# Minibinder variants against a 2Fe-2S ferredoxin

Target, 2Fe-2S ferredoxin: MEKPKHHIFVSASFRLTGKQKGFCQGKDAAEIVQMIAEEIDNQGVSDEIMVSTTGCLNLCDQGPIVIVYPENVWYGGVTSEDAEDIVSAVLGGTVVERLVIT

Starting minibinder: MRMKRVTVRQAQRRVRRAERWFDRNRANGLRLIELDPGNTFWIERNGRPIGLFLVAEDVDYGEFHVVVAREKGQRFPPSLERFLDELFASN

Predicted complex (target, then binder):
């Protein structure tokens, strides 16, 4: 088990039990995860940053949601076009302010 | 944050163990509140969120993590910390 310095979580439909909550689903989450993973690889930091999907976080009206740990930064309204900014912000120790939710 | 890489079966077992533990500890004000059935939960103490318990799917197929993250500025009671230590140490 690797212990990355940072872990990015993307909210999506996730079916450990085989049930899907409808509010957080869609192609947007899959594209966001893919683009973040590609950017991590492009910047050569796969040993520092891991990306995973979660189930619905009951915040889908502000979704898609992306959470960064250990920074405890929560982003809403995320698209796949934000992936580079998100990864760069993690590496730079900053936040993508336009995406931050409260 | 506690995190452990697991199979689907191992994730399901940990979720069931957590549900049972929280049921036994309801008198202490501890609750496991479903956000996404079987996958994602708030951990509450006395009606206030203190953390997240979730199963996350890794980008690589078939791999999962069980994750417990504490809310910023919150503390887990010692009994919960000990339970989580045991939960994450087991297979």
């Amino acid at each position: 088990m690797e212990k990355p310095k940072h872990h990015i979580f993307v909210s999506a439909s996730f079916r450990l039990t085989g049930k899907q909550k409808g509010f957080c689903q869609g192609k947007d989450a899959a594209e966001i995860v893919q683009m973040i993973a590609e950017e991590i690889d492009n910047q050569g930091v796969s040993d520092e940053i891991m990306v995973s999907t979660t189930g619905c976080l009951n915040l889908c009206d502000q979704g898609p949601i992306v959470i960064v740990y250990p920074e405890n930064v929560w982003y809403g309204g995320v698209t796949s076009e934000d992936a580079e900014d998100i990864v760069s912000a993690v590496l730079g120790g900053t936040v993508v302010e336009r995406l931050v939710i409260t | 944050m506690r995190m452990k890489r697991v199979t689907v079966r191992q994730a399901q077992r940990r979720v069931r163990r957590a549900e049972r533990w929280f049921d036994r500890n309801r008198a202490n004000g501890l609750r496991l509140i479903e956000l996404d059935p079987g996958n994602t939960f708030w951990i509450e103490r006395n009606g206030r969120p203190i953390g997240l318990f979730l199963v996350a799917e890794d980008v690589d197929y078939g791999e999962f993590h069980v994750v417990v993250a504490r809310e910023k500025g919150q503390r887990f009671p010692p009994s919960l910390e000990r339970f989580l230590d045991e939960l994450f140490a087991s297979n």

All structures and binding outcomes described here were computed rather than measured.

## Round 1: p.Leu35Ala and p.Asn39Val

Together, p.Leu35Ala and p.Asn39Val were predicted to favor binding, and both were carried forward. On strand 2, the smaller Ala35 still touched target Leu57 and also met Asn58. On strand 3, Val39 gave up a hydrogen bond to the target's Phe14 backbone but lay against both Phe14 and Leu16, suitably nonpolar partners. Binder Thr40 gained a hydrogen bond to the target's Gly55 backbone. Either mutation could have been responsible.

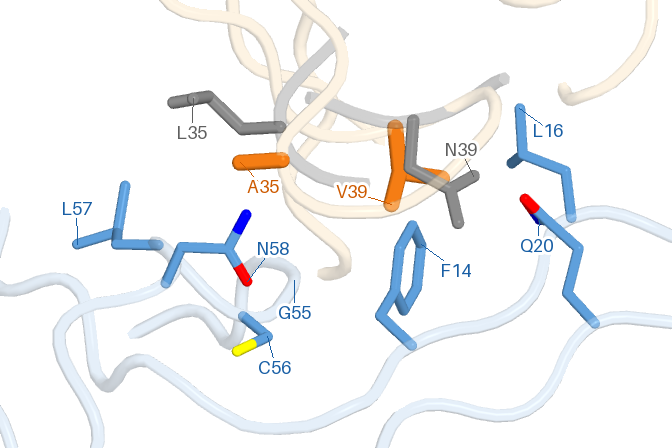
p.Leu35Ala and p.Asn39Val, with old side chains gray, new ones orange, and target residues including Phe14, Leu16, Leu57 and Asn58 blue. These views use one predicted model apiece and draw its polar contacts as dashes; the text follows the consensus of the predictions, so the two can differ.

## Round 2: p.Arg5Lys

The model suggested that p.Arg5Lys left binding about level with the best design so far, and it was not kept. On strand 1, arginine had only grazed target Glu2 and Met50, and lysine found no lasting partner, so this position seemed peripheral.

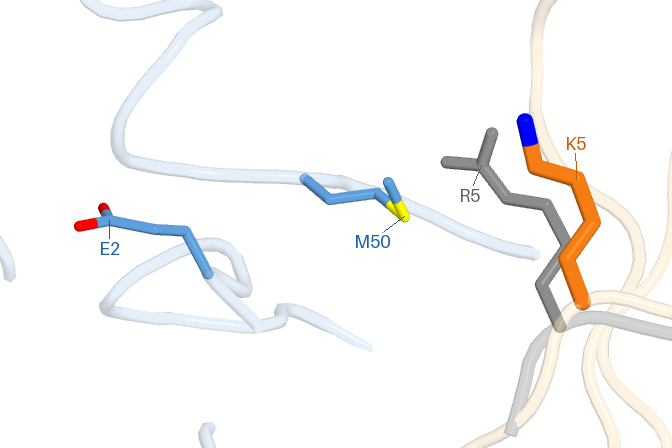
p.Arg5Lys with target Glu2 and Met50.

## Round 3: p.Glu57His

After p.Glu57His, predicted affinity was about the same, so glutamate stayed. This strand 4 residue lost contact with target Phe14 but kept its hydrogen bond to Thr53. That bond joined the two main chains, which probably explained the tolerance for another side chain.

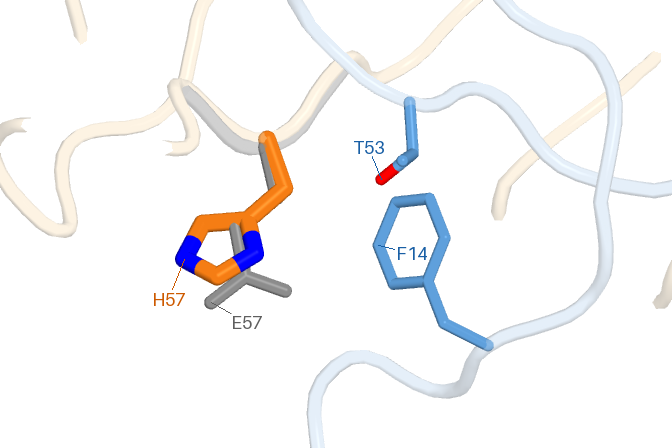
p.Glu57His with target Phe14 and Thr53.

## Round 4: p.Glu71Leu

The computed effect of p.Glu71Leu on binding was strongly positive, giving a new best design so far. The loop glutamate had only brushed target Asn72 and Trp74, whereas leucine settled against Trp74. An indole ring plausibly suited a hydrocarbon neighbor better than a carboxylate, which is costly to strip of water. Next door, binder Arg70 gained a backbone hydrogen bond to target Tyr69.

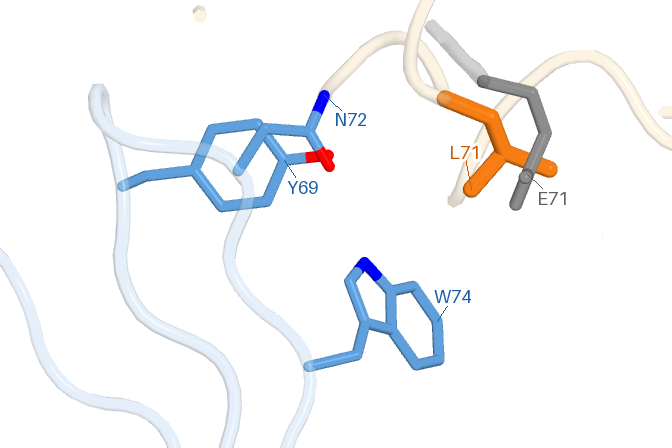
p.Glu71Leu with target Tyr69, Asn72 and Trp74.

## Round 5: p.Asp60Arg

With p.Asp60Arg, binding was expected to stay roughly level, and the mutation was set aside. Unlike the unengaged loop aspartate, arginine reached target Ala37 and formed a salt bridge with Asp41. Its neighbors Asp58 and Val59 lost contact with target Ser52 and Val51, perhaps cancelling the gain.

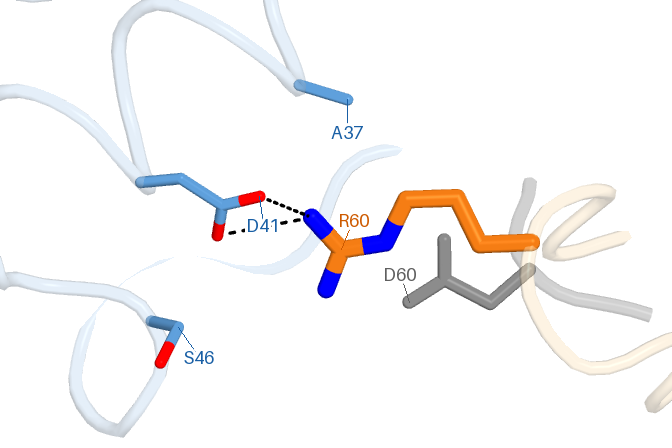
p.Asp60Arg with target Ala37 and Asp41.

## Round 6: p.Pro37Ile and p.Glu57Asp

Pairing p.Pro37Ile with p.Glu57Asp was predicted to be unfavorable, and both were dropped. The loop proline had rested against target Arg15; isoleucine did not. Asp57 retained the main-chain bond to target Thr53 and touched Phe14, while binder Val59 left target Val51. The cost could not be assigned to either mutation.

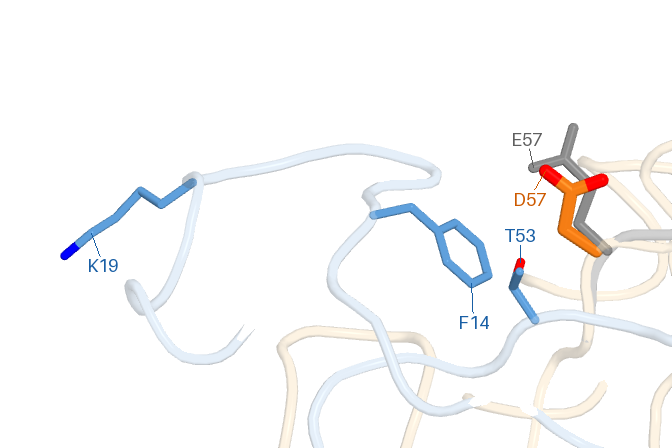
p.Glu57Asp with target Phe14, Lys19 and Thr53.

## Round 7: p.Leu52Phe and p.Glu57Ala

The modeled complex suggested that p.Leu52Phe with p.Glu57Ala loosened binding greatly, so neither was kept. On strand 4, Phe52 touched target Tyr69 as well as the original Trp74, and Ala57 preserved its backbone bond. However, binder Asp58 and Val59 disengaged from target Ser52 and Val51. The bulkier ring may have shifted the strand, though alanine could also have contributed.

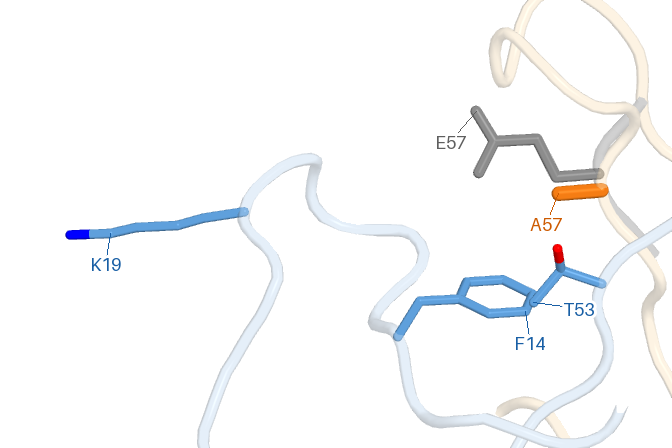
p.Glu57Ala with target Phe14, Lys19 and Thr53.

## Round 8: p.Ala35Leu, p.Glu57His, p.Asp58Trp and p.Arg70Tyr

After p.Ala35Leu, p.Glu57His, p.Asp58Trp and p.Arg70Tyr, predicted affinity was lower, and the set was discarded. Leu35 lost alanine's packing and backbone hydrogen bond with target Asn58, and binder Trp42 left target Leu57, hinting that a small residue 35 allowed a closer approach. Trp58 exchanged a hydrogen bond to target Ser52 for contact with Met50. His57 and Tyr70 kept their backbone bonds.

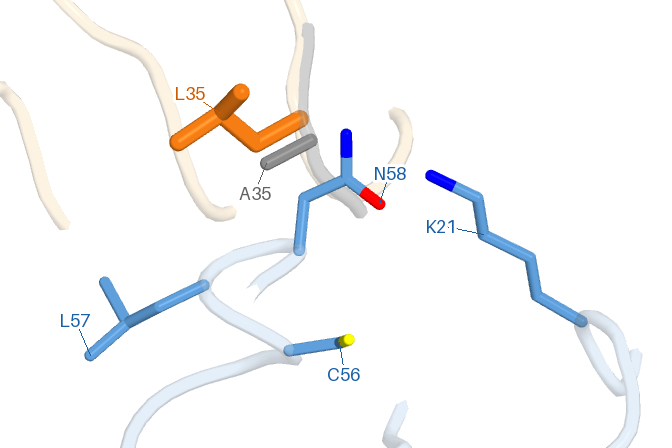
p.Ala35Leu with target Cys56, Leu57 and Asn58.

## Round 9: p.Gln12Leu, p.Val39Gln, p.His65Phe and p.Glu86Arg

The predicted effect of p.Gln12Leu, p.Val39Gln, p.His65Phe and p.Glu86Arg was strongly negative, and none was retained. Residue 12, on helix 1, lost target Leu16, while the polar Gln39 abandoned both Phe14 and Leu16. Phe65 met target Met50 as histidine had, and residue 86 stayed clear of the target. Uncovering the nonpolar patch was one plausible cause.

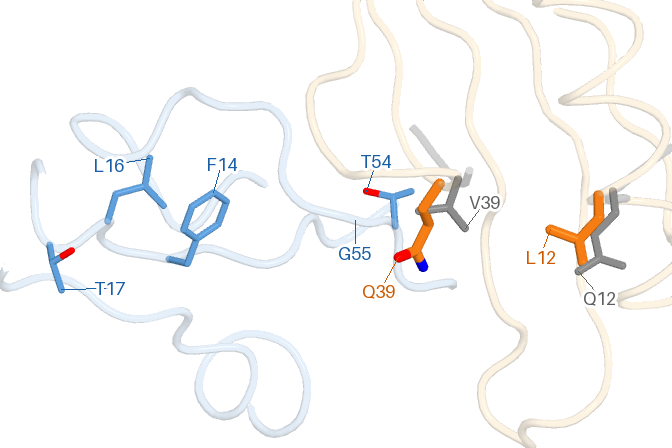
p.Val39Gln and p.Gln12Leu with target Phe14, Leu16 and Gly55.

## Round 10: p.Leu54Thr and p.Glu57Asn

With p.Leu54Thr and p.Glu57Asn, binding was expected to fall sharply, and both were rejected. On strand 4, leucine had only skimmed target Phe9 and Thr54; the new threonine sat against the latter, and Asn57 kept the backbone bond. These local contacts hardly explained the drop, although farther away binder Pro37 and Val39 lost target Arg15 and Leu16.

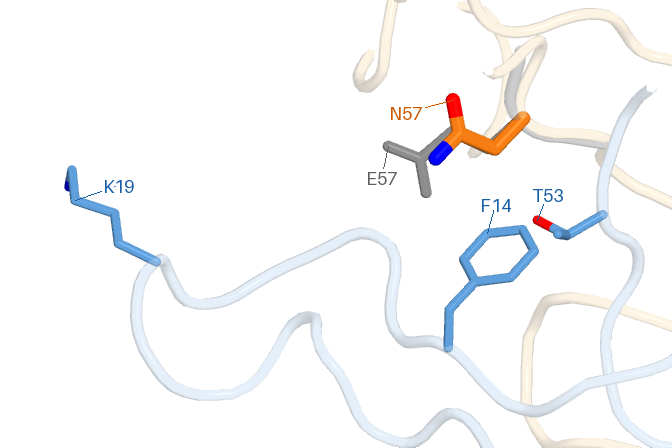
p.Glu57Asn with target Phe14, Lys19 and Thr53.

## Round 11: p.Pro37Glu and p.Glu57Phe

Combining p.Pro37Glu and p.Glu57Phe had essentially no predicted effect, so neither was adopted. Phe57 maintained the main-chain bond to target Thr53, and Glu37 lost proline's contact with target Arg15. That contact therefore looked dispensable, and an incomplete explanation for round 6.

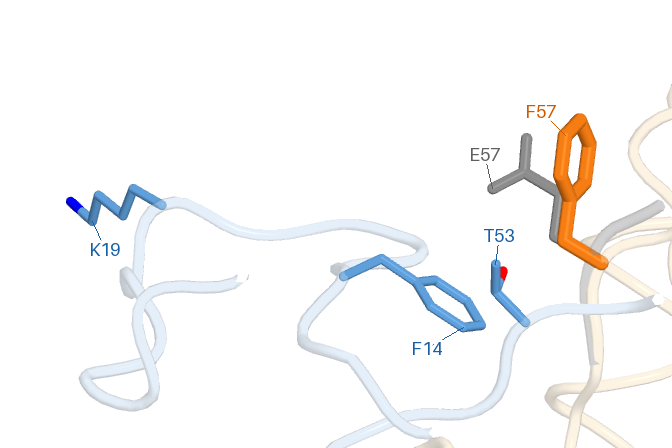
p.Glu57Phe with target Phe14, Lys19 and Thr53.

## Round 12: p.Thr40Leu and p.Val67Leu

In the model, p.Thr40Leu with p.Val67Leu greatly weakened binding, and the pair was dropped. Leu40 still touched target Gly55 and Leu57 but, lacking a hydroxyl, lost the hydrogen bond to the Gly55 backbone. On strand 5, Leu67 reached target Tyr69 in addition to Phe9. The missing bond or crowding by either larger side chain may have outweighed the added packing.

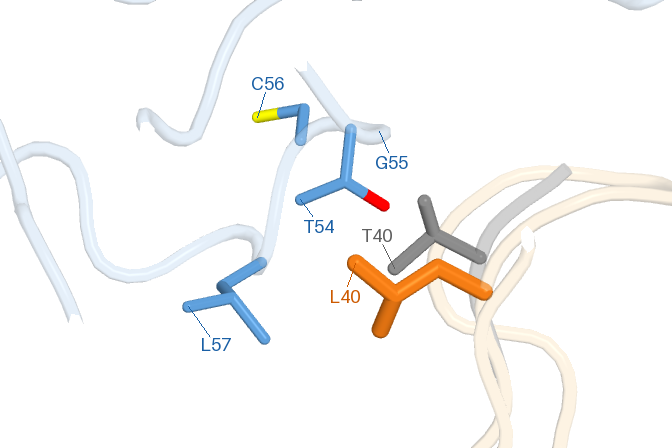
p.Thr40Leu with target Thr54, Gly55, Cys56 and Leu57.

## Round 13: p.Val39Gln and p.Val55Ile

After p.Val39Gln and p.Val55Ile, computed affinity was lower, so both valines stayed. Gln39 again withdrew from target Phe14 and Leu16, and Ile55, on strand 4, also lost Leu16. As in round 9, this patch appeared to need cover, though glutamine was never tested alone.

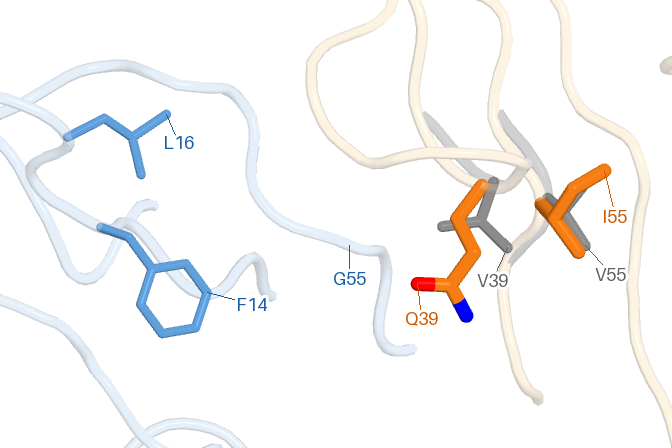
p.Val39Gln and p.Val55Ile with target Phe14, Leu16 and Gly55.

## Round 14: p.Met3His and p.Leu71Met

The modeled effect of p.Met3His and p.Leu71Met was negative, and neither went forward. On strand 1, His3 traded contact with target Pro4 for packing and a hydrogen bond with His7. Met71 remained on target Trp74. The contacts offered no clear explanation, though flexible methionine may have fitted the ring less well than leucine.

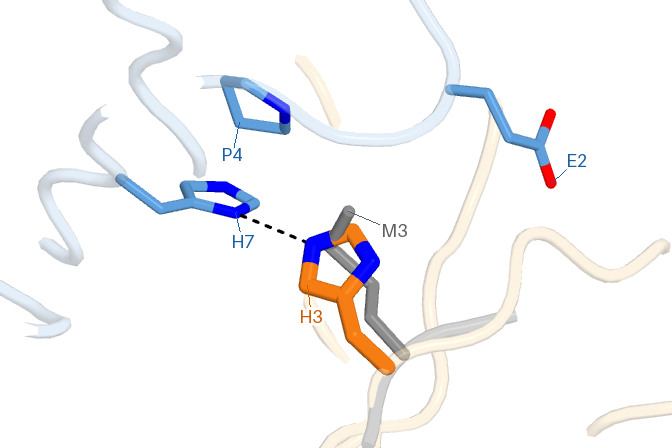
p.Met3His with target Glu2, Pro4 and His7.

## Round 15: p.Asp36Ser and p.His65Phe

With p.Asp36Ser and p.His65Phe, binding was expected to decrease steeply, and both were discarded. On strand 2, aspartate had formed a salt bridge with target Arg15 and hydrogen bonds to Ser13 and the Cys56 backbone. Of these, neutral serine kept only the last. Phe65 still touched target Met50, making the lost carboxylate the likelier cause, although Phe65 had also featured in round 9's large decline.

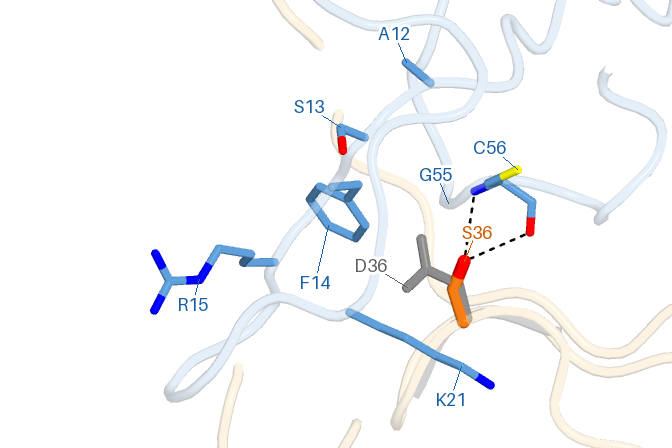
p.Asp36Ser with target Ser13, Arg15, Gly55 and Cys56.

## Round 16: p.Lys72Arg

The p.Lys72Arg mutation had no appreciable predicted effect and was left out. Where the loop lysine had scarcely reached target Asn72, arginine lay against it and hydrogen-bonded to its backbone. Competition from water may have made that bond worth little.

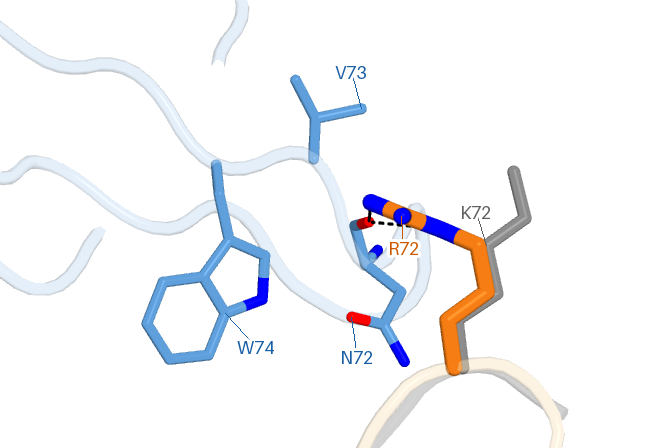
p.Lys72Arg with target Asn72, Val73 and Trp74.

## Round 17: p.Val39Gln, p.Thr40Ser, p.Val55Ile and p.Ala56Pro

Modeling suggested that p.Val39Gln, p.Thr40Ser, p.Val55Ile and p.Ala56Pro loosened binding, so the best design so far stood. Gln39 and Ile55 again left the target's Phe14 and Leu16 patch. Ser40 moved its hydrogen bond from target Gly55 to Cys56, and Pro56 kept alanine's contact with target Phe9. The two mutations shared with round 13 could have accounted for the decline.

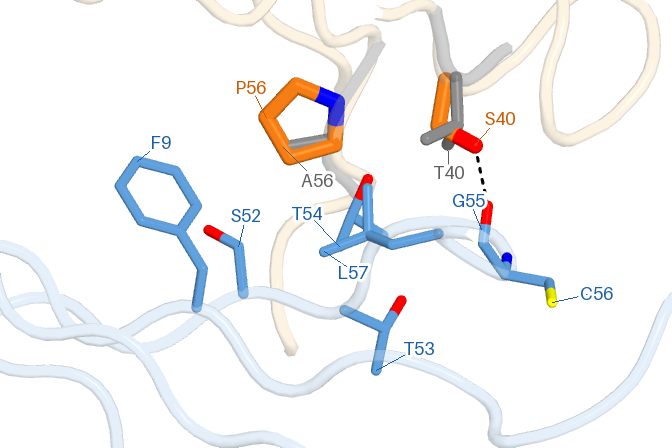
p.Thr40Ser and p.Ala56Pro with target Phe9, Gly55 and Cys56.

## Round 18: p.Ala27Pro, p.Glu57Phe, p.Asp58Asn and p.Ala69Leu

After p.Ala27Pro, p.Glu57Phe, p.Asp58Asn and p.Ala69Leu, predicted affinity was higher, and all four were carried forward. On strand 5, Leu69 spanned target Phe9 and Tyr69, where alanine had reached only the tyrosine. Asn58 exchanged a hydrogen bond to target Ser52 for one to the Val51 backbone and touched Met50, as did binder Tyr61. Phe57 kept the main-chain bond, and loop residue 27 stayed off the interface. Fuller nonpolar coverage plausibly helped, but no mutation's share was isolated.

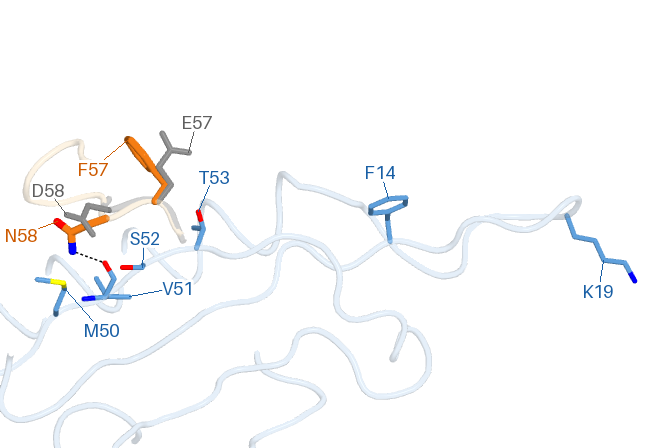
p.Glu57Phe and p.Asp58Asn with target Met50, Val51, Ser52 and Thr53.

## Round 19: p.Met3Leu, p.Asp60Glu, p.Leu69Phe and p.Arg70Pro

The predicted effect of p.Met3Leu, p.Asp60Glu, p.Leu69Phe and p.Arg70Pro was negative, and none was kept. Leu3 lost methionine's packing against target His7 and Met50, and Glu60 brought its negative charge near target Asp41. Pro70, which has no amide hydrogen, lost the backbone bonds to target Tyr69 and Asn72. Phe69 retained leucine's partners, leaving the other mutations as the more obvious suspects.

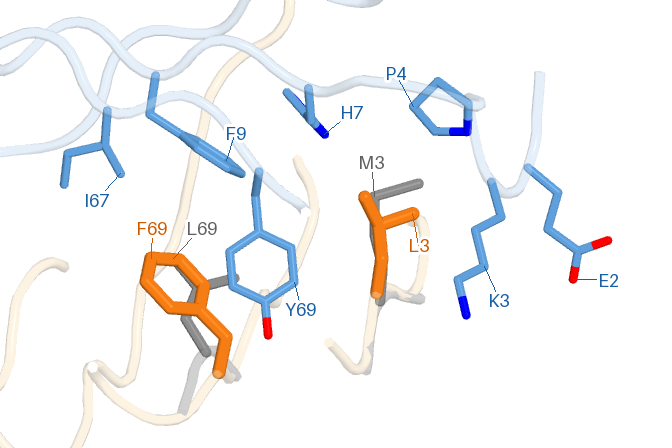
p.Met3Leu and p.Leu69Phe with target His7, Phe9 and Tyr69.

## The final design

The round 18 variant ranked best overall, far above the start, with a confidently predicted interface. It carried p.Ala27Pro, p.Leu35Ala, p.Asn39Val, p.Glu57Phe, p.Asp58Asn, p.Ala69Leu and p.Glu71Leu.

Final sequence: MRMKRVTVRQAQRRVRRAERWFDRNRPNGLRLIEADPGVTFWIERNGRPIGLFLVAFNVDYGEFHVVVLRLKGQRFPPSLERFLDELFASN

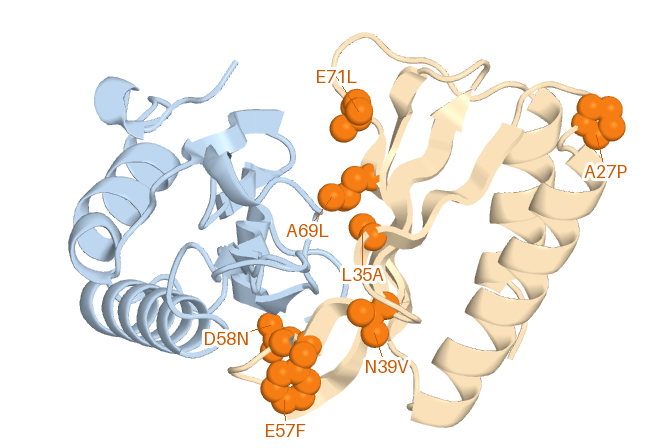
The whole final complex, with the target pale blue, the binder pale orange and side chains that differ from the start as orange spheres.

## What this target wants from a binder

The predictions favored aliphatic side chains against the target's aromatic residues. The clearest case was binder Leu71 on target Trp74, which binder Trp42 and Leu52 also covered. Binder Ala56, Val67 and Leu69 gathered around target Phe9. Valines at binder positions 39 and 55 were also preferred, although their contacts with the target's Phe14 and Leu16 patch did not persist in the final model.

Along the target loop from Gly55 to Asn58, the preferred binder residues were a small Ala35 and the hydrogen-bonding Asp36 and Thr40. Binder positions 57 and 70 worked through their backbones, and 57 accepted glutamate, histidine or phenylalanine. Extra polar contacts from 60 or 72 brought no predicted gain.

The evidence on what to avoid came from combined mutations and was less certain. The predictions disfavored binders that lost the carboxylate at 36 or the hydroxyl at 40, or that carried glutamine at 39, phenylalanine at 52 or 65, threonine at 54, proline at 70, or an acidic side chain close to target Asp41.